User: The target is a bacterial acylphosphatase, a small enzyme that hydrolyzes acyl phosphates, and the binder is an 85-residue miniprotein.

Target sequence: MKQVYLLVSGFVQGVGYRAFVRREAEKLGLTGWVRNLSDNRVEVVVQSSDKKTLEKFVKICEKGPFLAEVRDTAIEWQEPSETFSEFEQKPSV

Starting binder sequence: MYELDYRGYRRFMRSRLYRRMSSRSRELVYRMYRIAKRRGGGEFSRREREELREAIRYLRERYGDRFDLYADDGRLYLDVRDDDQ

Computed backbone of the complex, before any changes:
């Protein structure tokens, strides 16, 4: 099991970014979560046993939905400390 | 969720959030509806995208995380996180 943490910067809140991420993750059978941060960034955590699928998902997040303008995506590959059963849109912090 | 076609816009006008909106905010939602109506499912132009982004910036400043707009295949959708959803 592999995990990726993404920290997305740009014009990425208010533009359907979280719903886009959840939909794309569900299409690819990925689990994890997405949420808005108070500093206008978006956090994404995603898990899969298939590294290539995670890489595809990262590329999708870097593009974003039509109204978004993704300026930067910080990517960190991690060892999971828990396993997620679904892809969740979490409360903003 | 409200698609910004005629029916969805009319449904949004009856929502609790719309009732609380200022005249300026309501005007911006109307302009977004007009943009979506004009396209009829085609791609939005660069100018239209910038108009939508400016409206989003204004509305997000006032309503925060309760207001989310996204475009899909030339259609616009309001995702509203109010009690009346």

What is the site like?

Reply: It centers on two target loops, one running from Q13 to G16 and the other holding F66, L67 and A68. Nearby are the target's F11, N36 and E69 on strands and R18 on a helix. The binder meets them mainly with its fourth helix and first strand. All structures and outcomes here are computed predictions, with no lab measurement behind them.

User: Each design is compared with the parent sequence, the best so far. What do Y70F and R81L do to the starting binder?

Reply: Predicted affinity is about the same, so the parent sequence stays. On the binder's first strand, F70 rests against target G16 just as Y70 does, suggesting the hydroxyl is dispensable. The binder's loop residue R81 sits near target R18, another positive charge. Leucine removes that pairing but makes no lasting contact of its own.

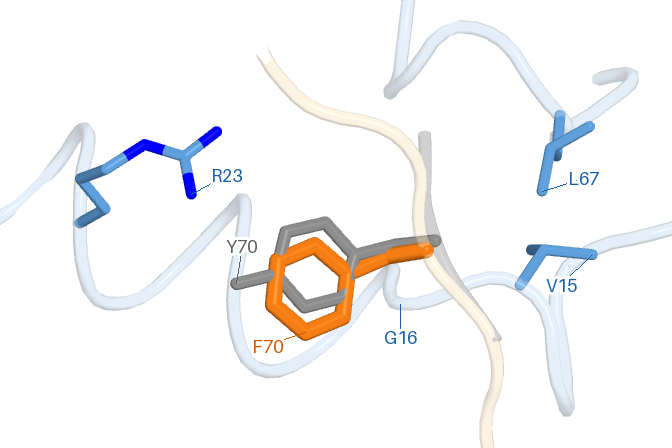
Binder replacement Y70F near target V15, G16, R23 and L67, with the old side chain gray, the new one orange and target residues blue. The close-ups each come from a single predicted structure, whose polar contacts are dashed; the text goes by what most predictions agree on, which may be fewer bonds.

User: What about R60Q with D68Y?

Reply: This design is predicted to bind far worse, with no reliable pose, and is dropped. Binder R60, on the fourth helix, hydrogen-bonds to target Q13 and lies against Q13 and G14. Binder D68, on the first strand, hydrogen-bonds to the backbone of target V15 and G16 and forms a salt bridge with R18. A bulky, neutral tyrosine probably cannot fill that role, though either replacement could be responsible.

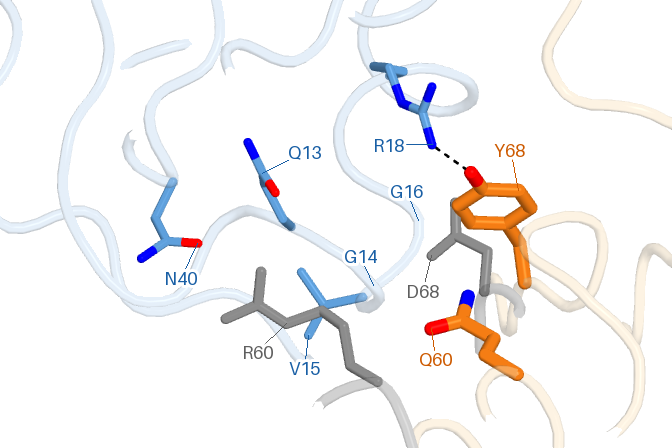
Binder replacements D68Y and R60Q beside target Q13 to G16, R18 and N40.

User: And F44N, R53E, R60K and R81F together?

Reply: They are predicted to weaken binding greatly, and none is kept. With no dependable pose, only the old contacts offer clues. Binder F44 packs against target F66, a nonpolar contact that asparagine suits poorly. Binder R53, on the fourth helix, touches target F11, hydrogen-bonds to the backbone of L67 and A68, and pairs with E69. Glutamate there would face a like charge, but the four effects cannot be separated.

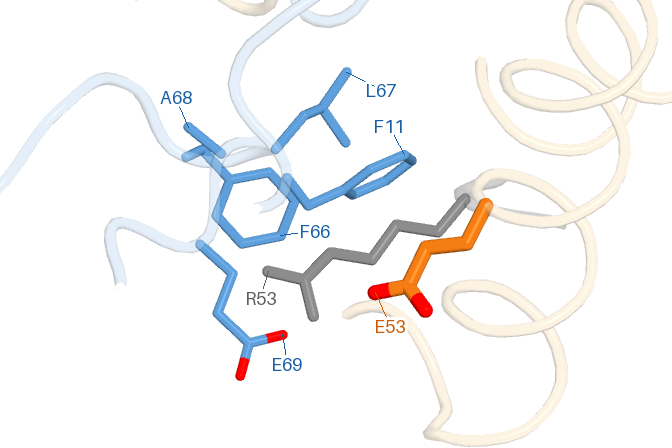
Binder replacement R53E with target F11 and F66 to E69.

User: How does R60N fare alone?

Reply: Predicted affinity is lower, and the binder's placement becomes uncertain, so R60 stays. Asparagine can form hydrogen bonds, but it may be too small to cover target Q13 and G14 as arginine does.

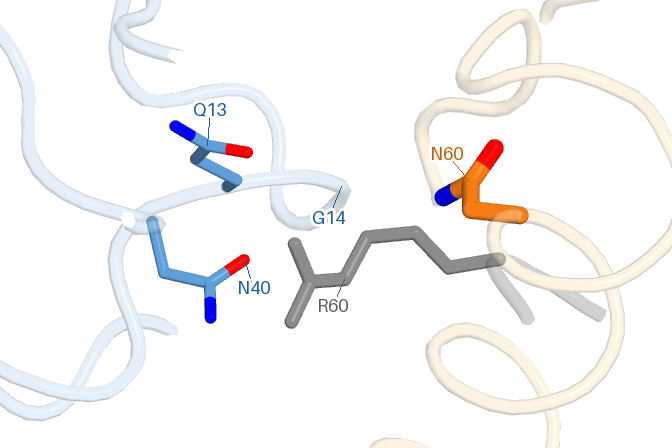
Binder replacement R60N near target Q13, G14 and N40.

User: What happens with L69F?

Reply: It is predicted to bind better and becomes the parent sequence. This position on the binder's first strand makes backbone-to-backbone hydrogen bonds with target G14 and G16, both before and after. Leucine also packs against target L67, a contact that phenylalanine loses, so the contacts do not explain the gain. The ring might help seat the strand.

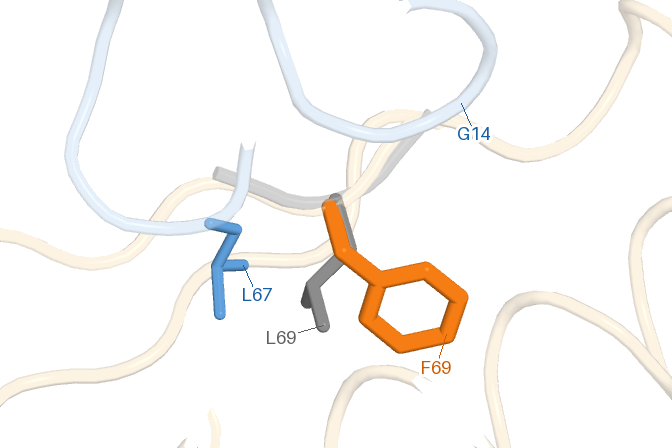
Binder replacement L69F with target G14 and L67.

User: What do F44Y, R60Q, F69Y and R81D do?

Reply: Predicted affinity is far lower, so all are discarded. No convincing pose emerges. The design adds hydroxyls to the binder rings beside target F66 and the G14 to G16 stretch, and shortens the side chain that reaches target Q13. An acid at binder position 81 might complement target R18, but any such benefit is hidden in the combination.

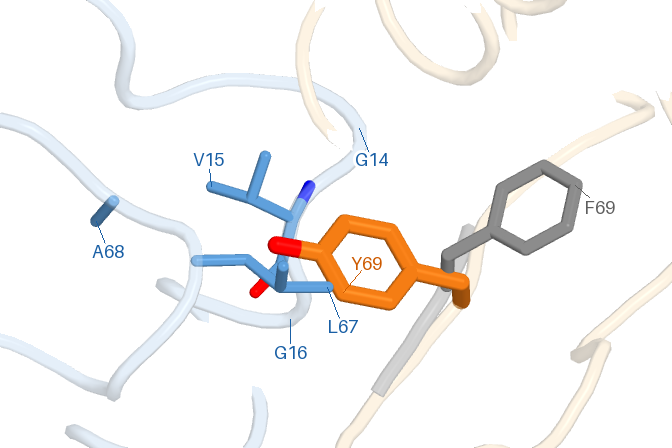
Binder replacement F69Y, laid onto the earlier design's pose, with target G14, V15, G16, L67 and A68.

User: What about F44W?

Reply: The design is predicted to bind worse, and F44 is retained. Tryptophan in this binder loop still packs against target F66, so no lost contact accounts for the result. The larger ring may simply fit less well.

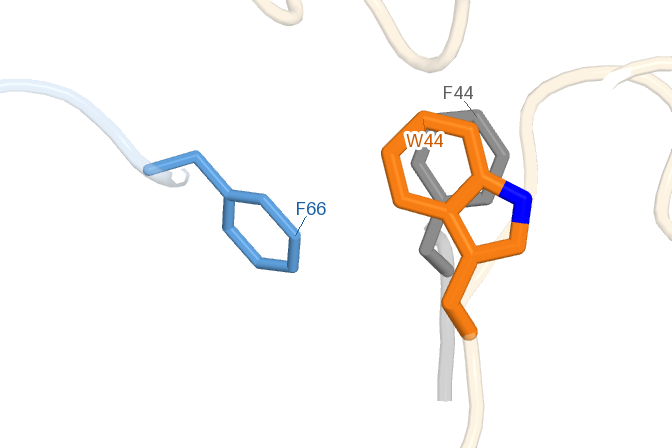
Binder replacement F44W beside target F66.

User: And F44P?

Reply: Proline is predicted to weaken binding sharply, leaving no trustworthy pose, and is not kept. It removes the ring that meets target F66 and restricts the binder's loop backbone. Taken with tryptophan, this suggests the spot suits phenylalanine's particular size and shape.

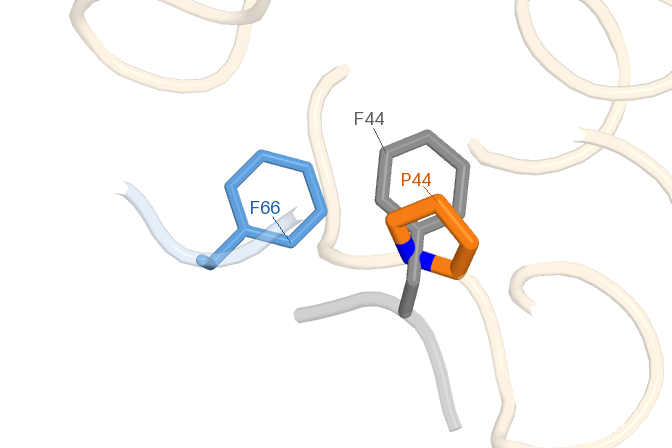
Binder replacement F44P beside target F66.

User: What does F69Y do by itself?

Reply: It is predicted to bind far worse, so the parent sequence keeps F69. The pose, with its backbone bonds to target G14 and G16, is no longer reliably found. Since leucine and phenylalanine both support that pose, the added hydroxyl probably lands somewhere too tight or too nonpolar. This replacement could by itself explain the earlier four-replacement design containing it.

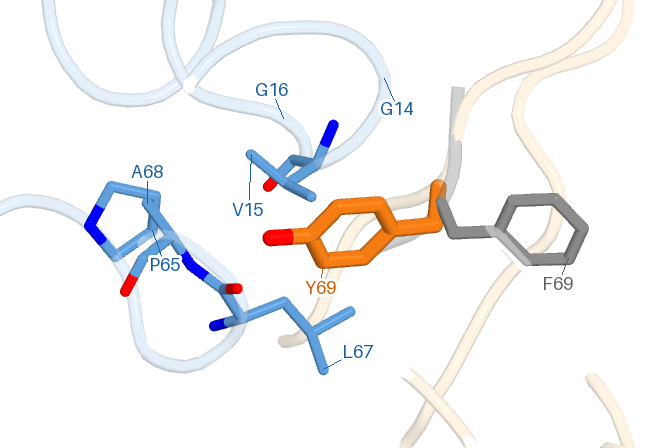
Binder replacement F69Y, laid onto the earlier design's pose, with target G14, V15, G16, P65, L67 and A68.

User: How about L52F with D65T?

Reply: Predicted affinity is much lower, with no settled pose, and both are dropped. Binder L52, on the fourth helix, packs against target L67, where a ring may crowd. The binder's loop residue D65 forms a salt bridge with target R18 and hydrogen-bonds to N36 and S92. Threonine cannot supply that charge, although the blame is not isolated.

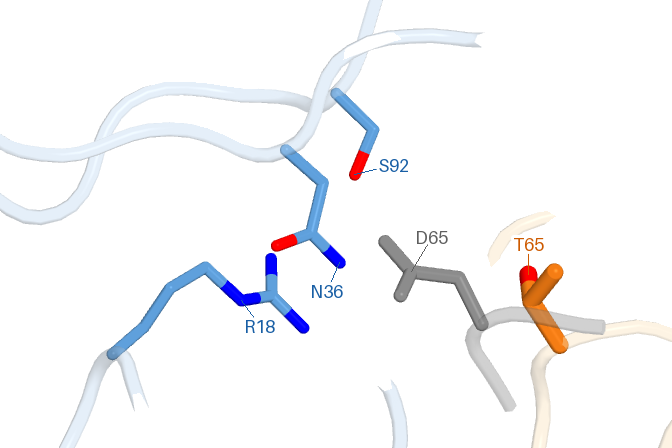
Binder replacement D65T with target R18, N36 and S92.

User: What of R53Y, Y70R, L76Y and R81L?

Reply: This set is predicted to bind far worse and is left behind. The binder has no clear placement. Tyrosine at binder position 53 gives up the charge pairing with target E69 and may fit badly by the L67 backbone. Binder Y70 and L76, on the first and second strands, only graze target L67, with Y70 also brushing G16. Arginine at 70 would add positive charge near target R23, another possible cause.

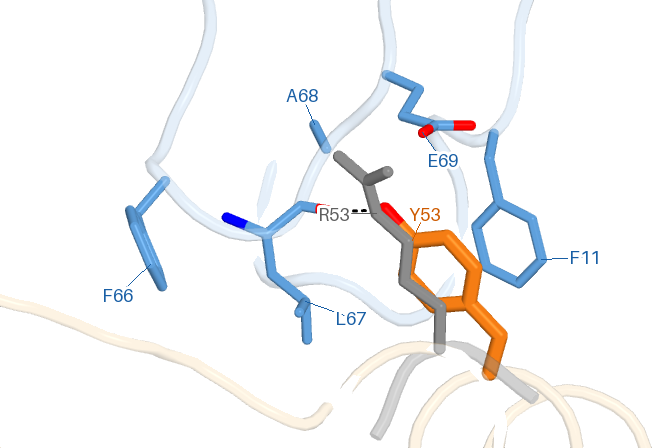
Binder replacement R53Y with target F11 and F66 to E69.

User: What do R57M and D68N do?

Reply: They are predicted to weaken binding, so neither is carried forward. On the binder's fourth helix, M57 packs against target F11 as R57 does. Binder N68, however, loses the salt bridge to target R18 and the backbone bonds to V15 and G16, keeping only glancing contact with G14 and R18. Binder R81 also no longer sits near target R18. Asparagine is nearly aspartate's size, so the missing charge is the likeliest cause, though it is not tested alone.

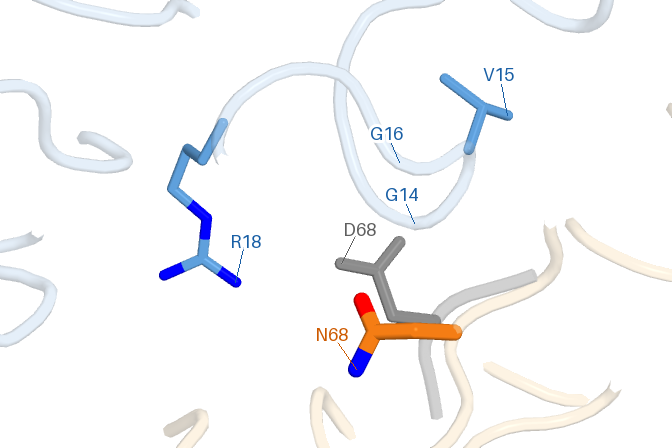
Binder replacement D68N with target G14, V15, G16 and R18.

User: And R57F with A71I?

Reply: The pair is predicted to bind worse, and the parent sequence stands. Binder F57 makes only faint contact with target F11, less than arginine does. On the first strand, binder I71 touches target F66 as well as L67, while alanine in the parent sequence touches just L67. The extra contact brings no net gain, perhaps because of crowding or the loss at F11.

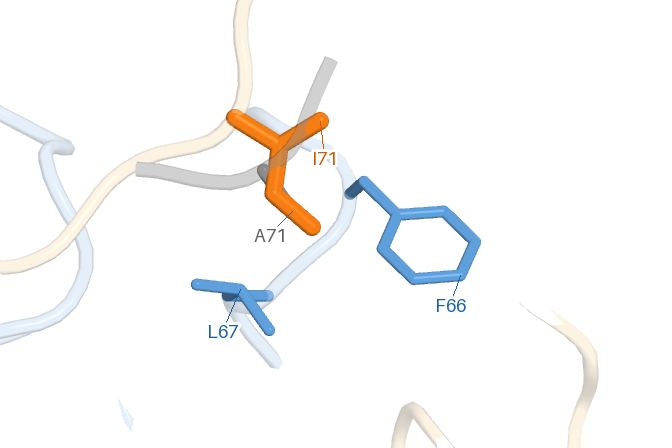
Binder replacement A71I with target F66 and L67.

User: What happens with R53Q and Y70E?

Reply: Predicted affinity is higher, and both enter the parent sequence. Binder E70 packs against target G16 and gains a salt bridge with R23. Binder Q53 keeps the contact with target F11 and the bond to the L67 backbone, but lets go of A68 and E69. Binder R49, one helical turn away, takes over, bonding to the backbone of target F66 and A68 and pairing with E69. The gain could come from the new R23 pairing, this handover, or both.

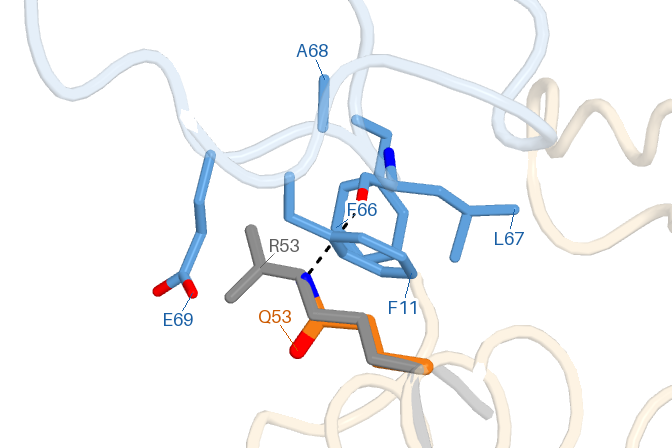
Binder replacement R53Q with target F11 and F66 to E69.

User: What about S45T?

Reply: Predicted affinity is essentially unchanged, so S45 remains. Neither side chain in this binder loop has a lasting contact with the target, which fits the neutral result.

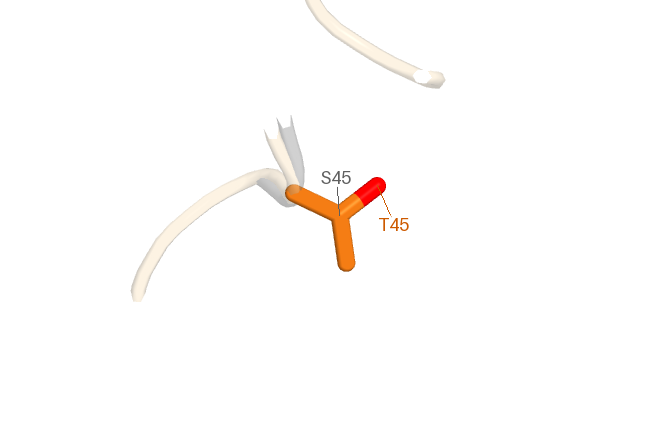
Binder replacement S45T, with no target residue close enough to be drawn.

User: How do S23P, K37R, R60Y and F67I fare?

Reply: Together they are predicted to strengthen binding, and all four are carried forward. Binder Y60 keeps the hydrogen bond to target Q13 and the packing against Q13 and G14, though it loses a bond to N40 that R60 makes in the parent sequence. Its ring may supply coverage that asparagine lacks. Binder I67, on the first strand, only skims target G14, as F67 does, and binder I56 gains contact with target L67. Positions 23 and 37, on the binder's third helix, make no consistent target contact before or after. No single replacement can take the credit.

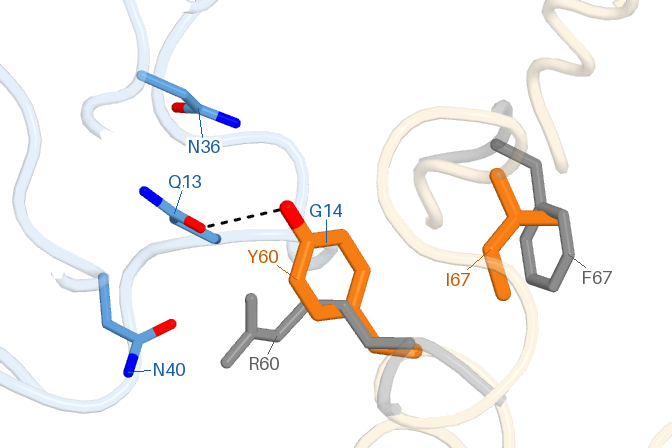
Binder replacements R60Y and F67I with target Q13, G14, N36 and N40.

User: Which design is best overall?

Reply: That one, which carries S23P, K37R, R53Q, R60Y, F67I, L69F and Y70E. It is predicted to bind far better than the starting binder, with a confidently modelled interface.

Final binder sequence: MYELDYRGYRRFMRSRLYRRMSPRSRELVYRMYRIARRRGGGEFSRREREELQEAIRYLYERYGDRIDFEADDGRLYLDVRDDDQ

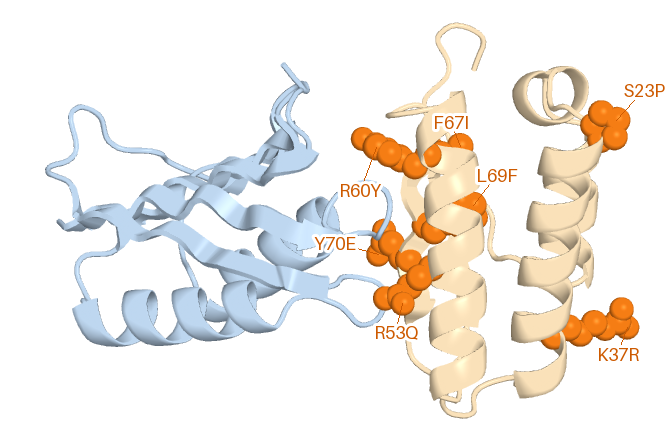
The whole final complex, with the target pale blue, the binder pale orange and side chains that differ from the start as orange spheres.

User: What does this target want from a binder?

Reply: The predictions favor a strand that hydrogen-bonds to the backbone of target G14 and G16, with phenylalanine at binder position 69. They favor acids around it: binder D65 and D68 facing target R18, and E70 facing R23.

At target F66 and L67, they favor closely fitted nonpolar side chains, namely binder F44, L52, I56 and a small A71. Binder R49 supplies the positive charge for target E69, while Q53 bonds to the L67 backbone and joins I56 and R57 against F11. Binder position 60 appears to suit a large hydrogen-bonding side chain, tyrosine or arginine, over target Q13 and G14.

The clearest things to avoid, each predicted to weaken binding alone, are tyrosine at binder position 69, tryptophan or proline at 44, and asparagine at 60. Removing the acid at 65 or 68, or enlarging 52 or 71, also looks unfavorable, though that evidence comes only from combined replacements.